The target was a Clostridiaceae protein annotated as thymidylate synthase, possibly a single domain of it. Its site was a largely helical surface near the C-terminus, where aromatic and histidine side chains lay among charged residues. The binder was a 115-residue nanobody.

Target sequence: MKILIICSKSGGRFFQGEAFVKTDGIFANERVIPNFRNILYREDELEKNQHDLIEKECLFSEKVVQIVHLPNTYDILIDDPLEYFVEDFKYHDLAIAIGIHEDILIELPRLISKSGGKALIVPLESRTWLTKWVRDKTIEGCNKYNIEYAFPKPFCALEHGDFNLINNFIDEFRVGRPKFRLFVDKDKTILKAKVLITTPCGNLYNISKKLEGKKLGKEAKEAVAKYWHSFSCLGDVQIDPEVGDTIVHIGGHIHYSAIDDAEIIYIDK

Starting nanobody: QLQLVESGGGLVQAGGSMRLSCAASRNEFIFSMGWHRQAPGKQRELVAKIISTFTDYADSVKGRFTISRDNTKNTVYLQMNSLKVEDTAVYYCAAQTFDRSSDYWGQGTQVTVSS

In silico complex, binder last:
């Protein structure tokens, strides 16, 4: 699967009280893109042997064909969104749009369809990144051009749904709602923690390194909570009225609960 | 379940300093800790909050109050400098766990700033 990433320039971040700044460059450039460079994923010939899953190291550049950095500063009224694109989109299967201006986002379904795009993921790390009206207009555009879509809030909430290309993205990239495989001895001590699905920010790899030697259950959950704090989450710290909680807390809960949903492999050691 | 125990309140003169402490019975499930206050006849308001390394302050206390966390003692502190009469309130410790949207609350500690 070929991926297009559309994001804002580094250093821009929408914060409380900056109502004229509708973009964020920090999450994409300091979390998502660096993590995608280090994701190990499997080329899926694995259905033949369920016990000997072979991880093939895959460089980020082999699957992401283009990263488009949009400006952080816009005119109050945008007459032509195309003026902000320095280059044409390369051929791709799926686009990820991270922290970009809403008026640019509305045009993306049309623009990516011209370059072969059939799916669009728009992560929402803040209550301020996307209004309901712009989301509905973007979905309308996606439907017009037969483009699959997801608006995970936050990005680490992304999971399998009704759209096949988005499901295939999660499977191929191993990114979304976190999933562990834990190799556990008969004393319930974790001997190895394998990341099956990492979060887009990459914190799950940090946490997994700290699970070895922990007892399954309370001790492992305590380790997840402790080491989640060691890698700063960039989710919004203000309450999102749509969900009734902060985005950062939802992200924290998603990481914390991953231990309860883990795949457990008991080994005779 | 989670218990929060405040200490450090009392009487102080305007312009003075005071440090509040809040000890949590369990640290490993704690997502965030913070301080709220309630003056007589007013609604409870956020004073300061700490999540990992991120801190957030009410505008009325920025530059005067500092929230910090002792990672070894499951304790959060509120250092209050340049105190004003308007800072007089009951100060409540609050904590949020990873698996619950609502806060746990301490019993509160009175801070009185005299002119």
């Amino acid at each position: 699967m070929k991926i297009l990433i559309i994001c804002s320039k580094s250093g821009g971040r929408f914060f409380q009280g900056e109502a004229f700044v509708k973009t964020d460059g920090i999450f994409a450039n300091e979390r998502v893109i660096p993590n995608f460079r280090n994701i190990l994923y499997r080329e899926d010939e694995l259905e033949k042997n369920q016990h000997d899953l072979i991880e093939k190291e895959c460089l980020f550049s082999e699957k992401v064909v283009q990263i488009v950095h949009l400006p952080n500063t816009y005119d109050i009224l945008i007459d032509d969104p195309l003026e902000y694109f320095v280059e044409d989109f390369k051929y791709h299967d799926l686009a990820i749009a991270i922290g970009i201006h809403e008026d640019i986002l509305i045009e993306l379904p049309r623009l990516i369809s011209k370059s072969g795009g059939k799916a669009l993921i728009v992560p929402l790390e803040s209550r301020t990144w996307l209004t309901k009206w712009v989301r509905d207009k973007t979905i309308e555009g996606c439907n017009k051009y037969n483009i699959e879509y997801a608006f995970p809030k936050p990005f680490c909430a992304l999971e399998h749904g009704d759209f096949n290309l988005i499901n295939n993205f999660i499977d191929e990239f191993r990114v979304g709602r976190p999933k562990f495989r834990l190799f556990v001895d008969k004393d319930k001590t974790i001997l190895k923690a394998k990341v099956l699905i990492t979060t887009p920010c990459g914190n799950l790899y940090n946490i997994s390194k700290k699970l070895e030697g922990k007892k399954l259950g309370k001790e492992a959950k305590e380790a997840v909570a402790k080491y989640w704090h060691s890698f700063s989450c960039l989710g919004d710290v203000q309450i999102d009225p749509e969900v009734g909680d902060t985005i950062v807390h939802i992200g924290g809960h998603i990481h914390y609960s991953a231990i309860d949903d883990a795949e457990i492999i008991y080994i005779d050691k | 379940q989670l218990q929060l125990v405040e200490s450090g309140g009392g009487l102080v003169q305007a312009g003075g300093s005071m440090r509040l402490s809040c000890a949590a019975s369990r640290n490993e499930f704690i997502f965030s800790m913070g301080w709220h206050r309630q003056a007589p006849g007013k609604q409870r308001e956020l004073v300061a909050k700490i999540i990992s390394t991120f801190t957030d302050y009410a505008d009325s206390v920025k530059g005067r109050f500092t929230i910090s966390r002792d990672n070894t003692k499951n304790t959060v502190y509120l250092q209050m400098n340049s105190l004003k009469v308007e800072d007089t309130a009951v100060y409540y410790c609050a904590a949020q766990t990873f698996d619950r949207s609502s806060d746990y609350w301490g019993q509160g500690t009175q801070v009185t700033v005299s002119s």

All structures and outcomes were computed predictions rather than measurements. Numbering ran sequentially along each chain, following no antibody scheme.

The first candidate combined Arg26→Tyr and Phe29→Pro in CDR1 with Asp56→Tyr in CDR2. Arg26 had lain near the target's similarly charged Lys218, Phe29 against its Tyr256, and Asp56 at the edge of its Gln238. The candidate was a better predicted binder and was carried forward. Pro29 nestled against target Glu222, Ala225 and Tyr256, Tyr56 grazed Val237, and Tyr26 had no lasting partner. Binder Glu28 also left target Glu222, so relief of charge repulsion may have contributed.

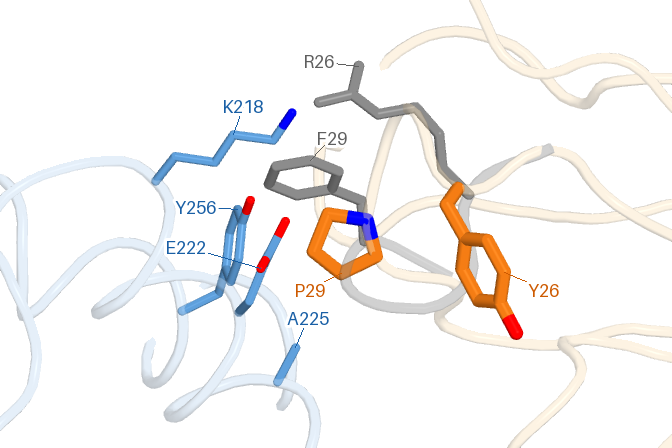
Phe29→Pro and Arg26→Tyr, with old side chains in gray, new ones in orange, and target Lys218, Glu222, Ala225 and Tyr256 in blue. Each close-up shows one of several predicted models, with close polar atoms joined by dashes; the description keeps to bonds found in a majority of the models.

Next came Phe31→His, Ser52→Thr and, in CDR3, Phe98→Gln. On the target, Phe31 had covered Trp228, Val248 and His249, Ser52 had hydrogen-bonded to His229, and Phe98 had sat among Ala225, Trp228, His229, Gly252 and Tyr256. The swaps were predicted to weaken binding. The nanobody docked differently, with His31 and Gln98 near target Val237 and Thr52 against Val248 and His249, suggesting that the phenylalanines had anchored the earlier orientation.

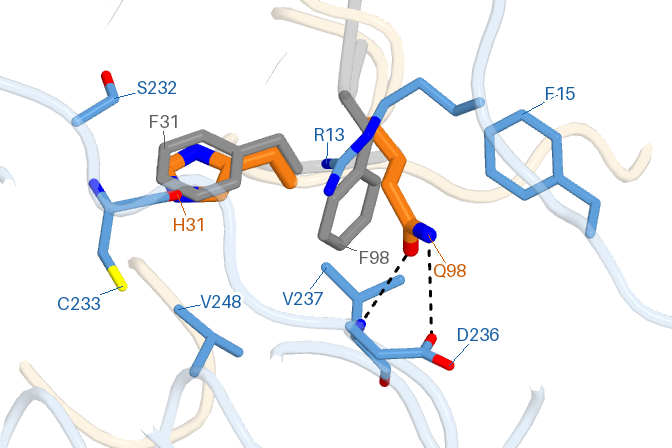
Phe98→Gln and Phe31→His, with the old binder superimposed on the new pose, near target Phe15, Cys233, Asp236 and Val237.

Ile30→Asn and Tyr56→Asn replaced, respectively, a residue whose backbone bonded to target His229 and one that grazed target Val237. By the model, this candidate was far less likely to bind. It could not be placed reliably, so no contacts explained the result.

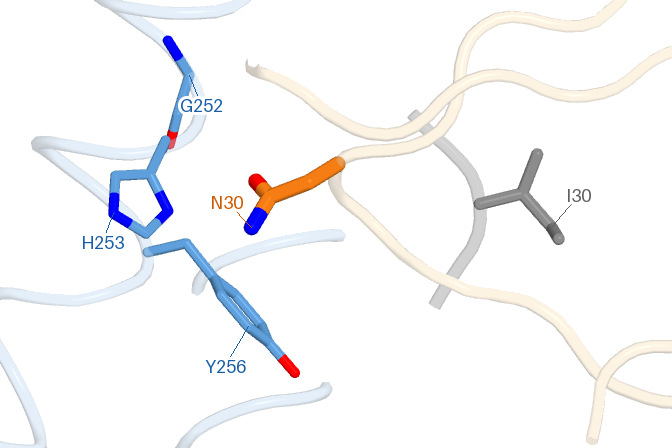
Ile30→Asn, superimposed on the earlier pose, beside target Gly252, His253 and Tyr256.

Thr55→Ile and Tyr56→Leu altered CDR2, where Thr55 had no regular contact and Tyr56 only brushed target Val237. The pair was predicted to be helpful and entered the best design so far. Ile55 remained free, but Leu56 and binder Ile51 now rested on Val237. Closer aliphatic packing probably outweighed the loss of a backbone hydrogen bond from binder Ser52.

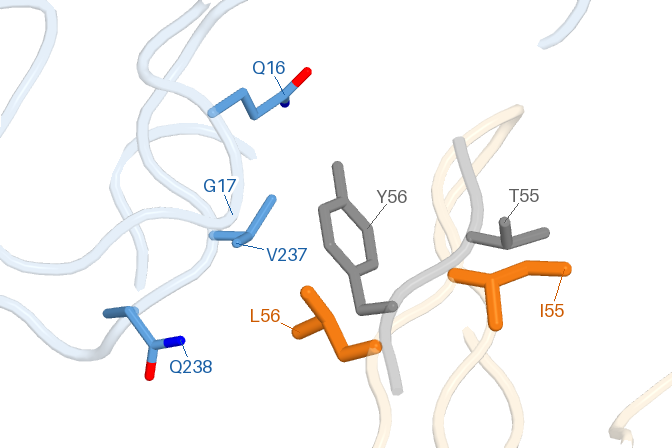
Tyr56→Leu and Thr55→Ile near target Gln16, Gly17, Val237 and Gln238.

Pro29→Leu and Phe31→Trp enlarged two CDR1 residues, the first lying against target Glu222, Ala225 and Tyr256, the second against Trp228, Val248 and His249. The result was a much poorer predicted binder, with no dependable pose. The loop may have missed proline's rigidity, or tryptophan may have been too bulky.

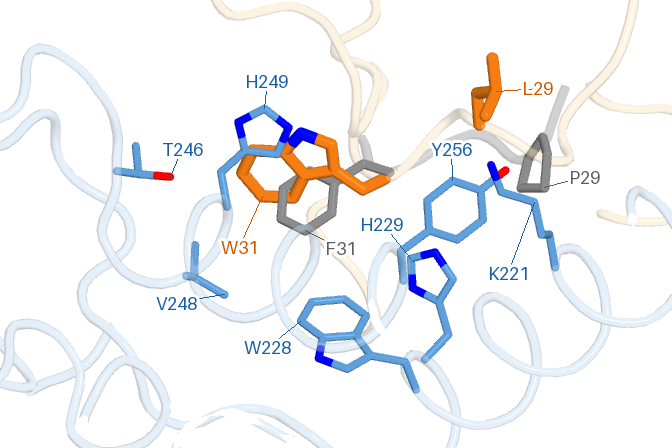
Phe31→Trp and Pro29→Leu, superimposed on the earlier pose, with target Trp228, Val248, His249 and Tyr256.

Pro29→Leu, Phe31→Glu and Leu56→Asn changed the same CDR1 contacts along with the leucine on target Val237. They were predicted to be very harmful, and the binding mode became uncertain. Charged or polar groups would plausibly be costly to bury against these largely nonpolar patches.

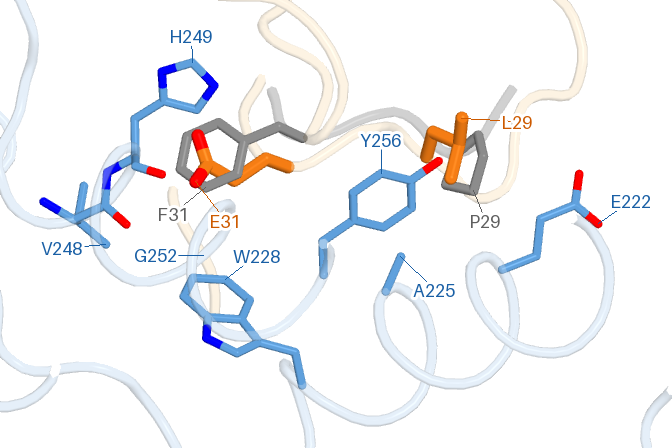
Phe31→Glu and Pro29→Leu with target Glu222, Trp228, Val248 and Tyr256.

Another candidate carried Ser52→Phe, Phe54→Val and Phe98→Tyr. Ser52 had touched target Trp228 and bonded to the His229 backbone, Phe54 had met target Gln16, and Phe98 had filled the pocket between Trp228 and Tyr256. Predicted binding weakened. Phe52 lay against target Trp228, His229 and Val248, and Val54 against Val237. Tyr98 hydrogen-bonded to His229 while binder Ile30 lost its bond there, possibly a poor exchange.

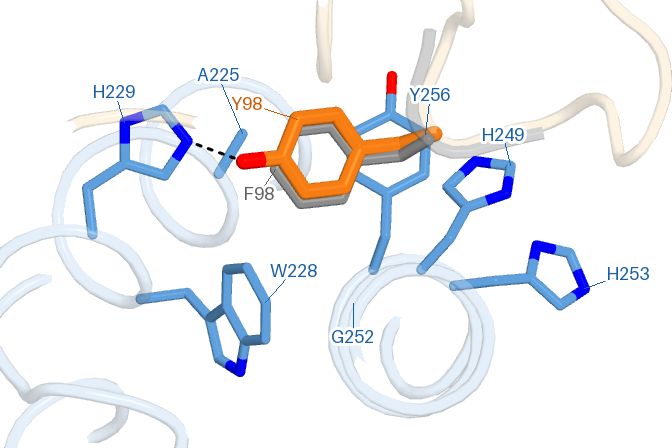
Phe98→Tyr among target Ala225, Trp228, His229 and Tyr256.

Phe98→Tyr was also tried in that pocket with Asn27→Asp and Ile51→Leu. Asn27 had skimmed target Lys218, and Ile51 had contacted target Val237 and Val248. This was a poorer predicted binder. Asp27 remained peripheral, Leu51 only grazed Val248, and Tyr98 again bonded to target His229 as Ile30 let go. Binder Arg100 also lost its salt bridge to target Asp245, and new hydrogen bonds from binder Gln96 apparently did not compensate.

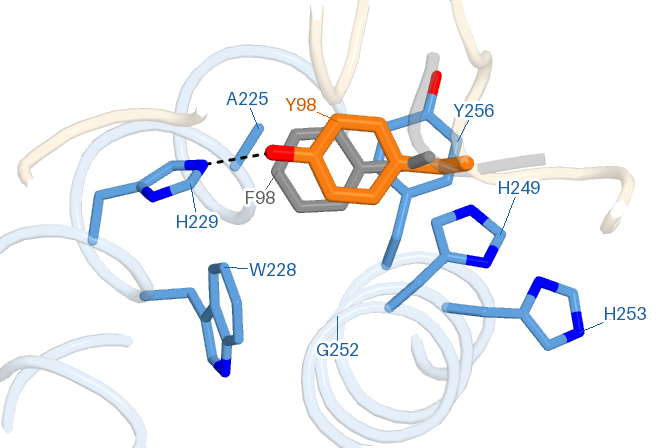
Phe98→Tyr with target His229, Gly252, His253 and Tyr256.

Ile30→Asp, Phe31→Tyr and Ser52→Met changed residues gathered around target Trp228 and His229. The model judged binding far less likely and gave no trustworthy placement. Added charge and bulk may have been incompatible with this closely packed region.

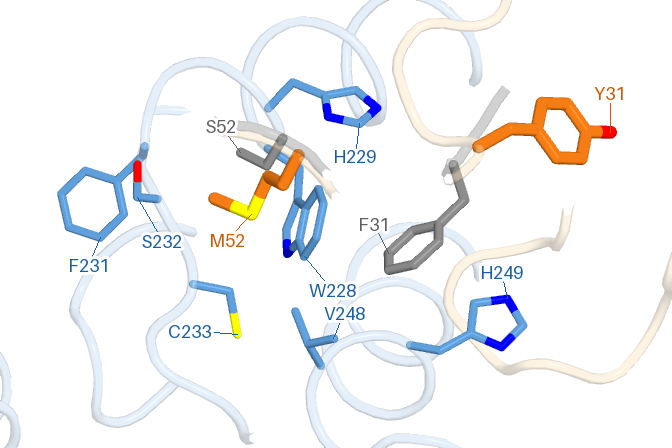
Phe31→Tyr and Ser52→Met, superimposed on the earlier pose, near target Trp228, His229 and Val248.

Glu28→Ala, Ile30→Tyr and Leu56→Ile followed. Glu28 had no stable partner, Ile30 bonded through its backbone to target His229, and Leu56 lay on target Val237. The set was predicted to weaken binding greatly. Both contacts nevertheless survived, Ala28 brushed target Glu222, and binder Pro29 traded target Tyr256 for Lys226. These modest shifts did not explain so large a decline.

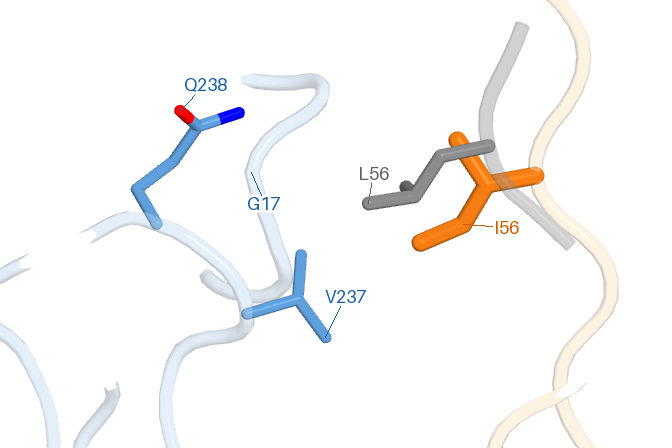
Leu56→Ile beside target Gly17, Val237 and Gln238.

Tyr26→Arg, Thr53→Asp and Asp99→Glu spanned all three CDRs. Tyr26 had been unengaged, Thr53 had hydrogen-bonded to target Ser232, and the Asp99 backbone to target His249. The swaps were predicted to strengthen binding and joined the best design so far. Glu99 formed a salt bridge with target Lys221 and leaned on Tyr256, though it approached the negative Asp260. Arg26 merely grazed target Lys218 and Asp53 had no persistent contact, so glutamate's longer reach was a plausible, unisolated cause. Binder Arg100 also gave up its salt bridge to target Asp245, which hydrogen-bonded to binder Ser101 instead.

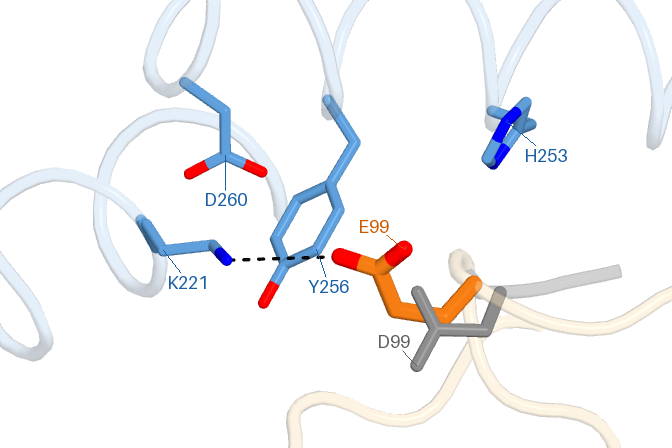
Asp99→Glu with target Lys221, His253, Tyr256 and Asp260.

Phe31→Ile, Phe54→Val and Gln96→Ser shortened three side chains. Phe31 had covered target Trp228, Val248 and His249, Phe54 had by now settled on Val237, and Gln96 had hydrogen-bonded to His249. By the model, the candidate was less likely to bind. Ile31 still reached Trp228 and His249, but Val54 and Ser96 scarcely met their partners, and the binder's Glu99 salt bridge disappeared. The smaller residues probably left the interface underfilled.

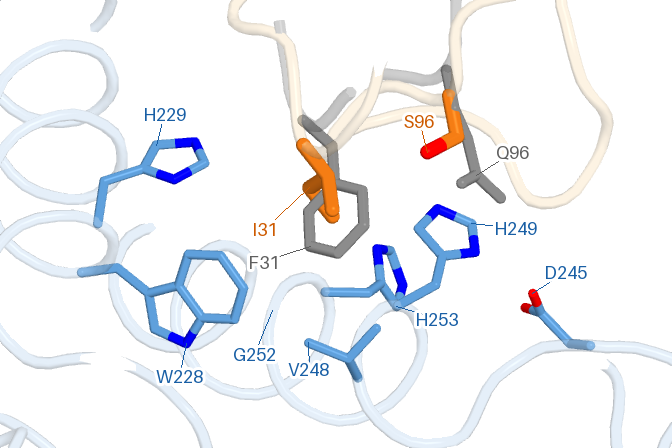
Phe31→Ile and Gln96→Ser near target Trp228, Val248, His249 and Gly252.

Ile30→Val and Phe98→Tyr made small changes to the residue bonded to target His229 and to the ring in the adjoining pocket. They were predicted to be harmful. Tyr98 bonded to the backbone of target Ala225, while Val30 lost regular contact. Every Tyr98 candidate had thus lost the bond from position 30 to His229, suggesting that the hydroxyl disturbed it.

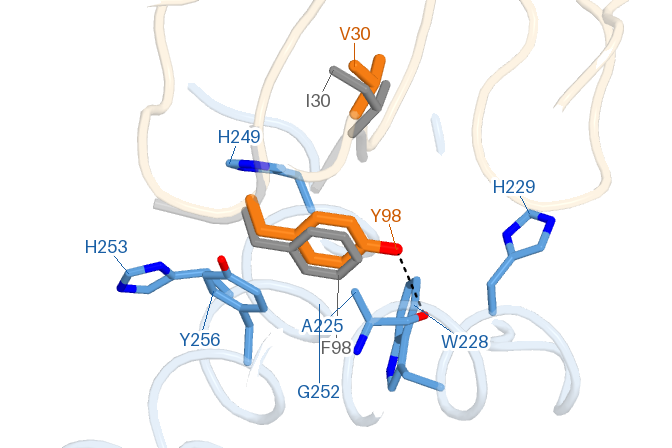
Phe98→Tyr and Ile30→Val with target Ala225, Trp228, His229 and Tyr256.

Phe31→Trp, Leu56→Thr and Ser101→Arg replaced residues touching target Trp228, Val237 and Asp245, respectively. This candidate was a far poorer predicted binder and lacked a credible pose. Its resemblance to the earlier Trp31 candidate was consistent with limited room at that position.

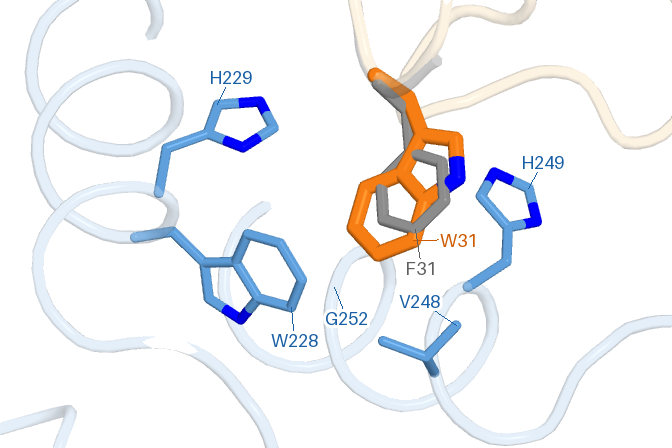
Phe31→Trp among target Trp228, His229, Val248 and His249.

Ser52→Ala and Ser101→Pro removed serines that hydrogen-bonded to target His229 and Asp245, respectively. Binding was predicted to weaken. Ala52 rested on target Trp228 and Pro101 on Asp245, but both bonds were gone, a loss that a new bond between binder Asp53 and target Ser232 seemingly could not offset.

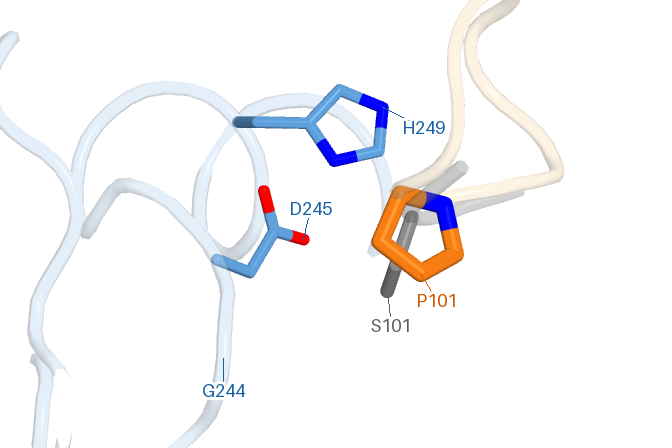
Ser101→Pro beside target Gly244, Asp245 and His249.

Ser52→Thr, Gln96→Thr and Thr97→Leu altered the serine bonded to target His229 and two CDR3 residues bonded to target His249. The combination was predicted to be severely harmful. Leu97 kept the backbone bond, but both new threonines packed without hydrogen bonding, and binder Ser101 lost its bond to target Asp245. Erosion of this polar network was the likely cause.

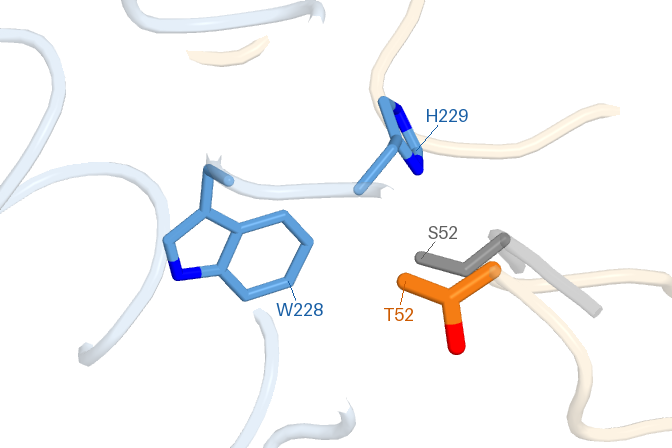
Ser52→Thr with target Trp228 and His229.

The best design overall carried Phe29→Pro, Thr53→Asp, Thr55→Ile, Asp56→Leu and Asp99→Glu, with position 26 back at arginine. It was a far better predicted binder than the start, and its interface was modelled with confidence.

Its sequence was: QLQLVESGGGLVQAGGSMRLSCAASRNEPIFSMGWHRQAPGKQRELVAKIISDFILYADSVKGRFTISRDNTKNTVYLQMNSLKVEDTAVYYCAAQTFERSSDYWGQGTQVTVSS

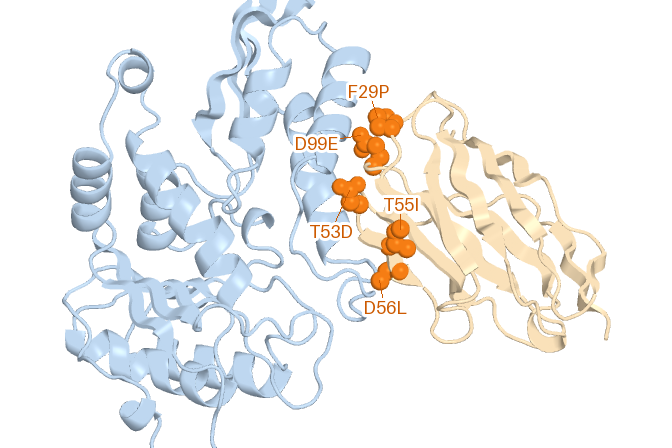
The final complex, with the target pale blue, the binder pale orange and side chains differing from the start as orange spheres.

Because swaps always came in groups, preferences at single positions remained inferences. The predictions favored phenylalanines at binder positions 31 and 98 against the helical surface around target Trp228, flanked by Pro29 and Ile30, with nonpolar Phe54 and Leu56 on target Val237. Around this core they favored hydrogen bonds from binder Ser52, Gln96 and Ser101 to target His229, His249 and Asp245, respectively, and a glutamate at 99 reaching target Lys221. They disfavored candidates that resized Phe31, made either core ring more polar, replaced Ile30, or removed those hydrogen-bonding side chains.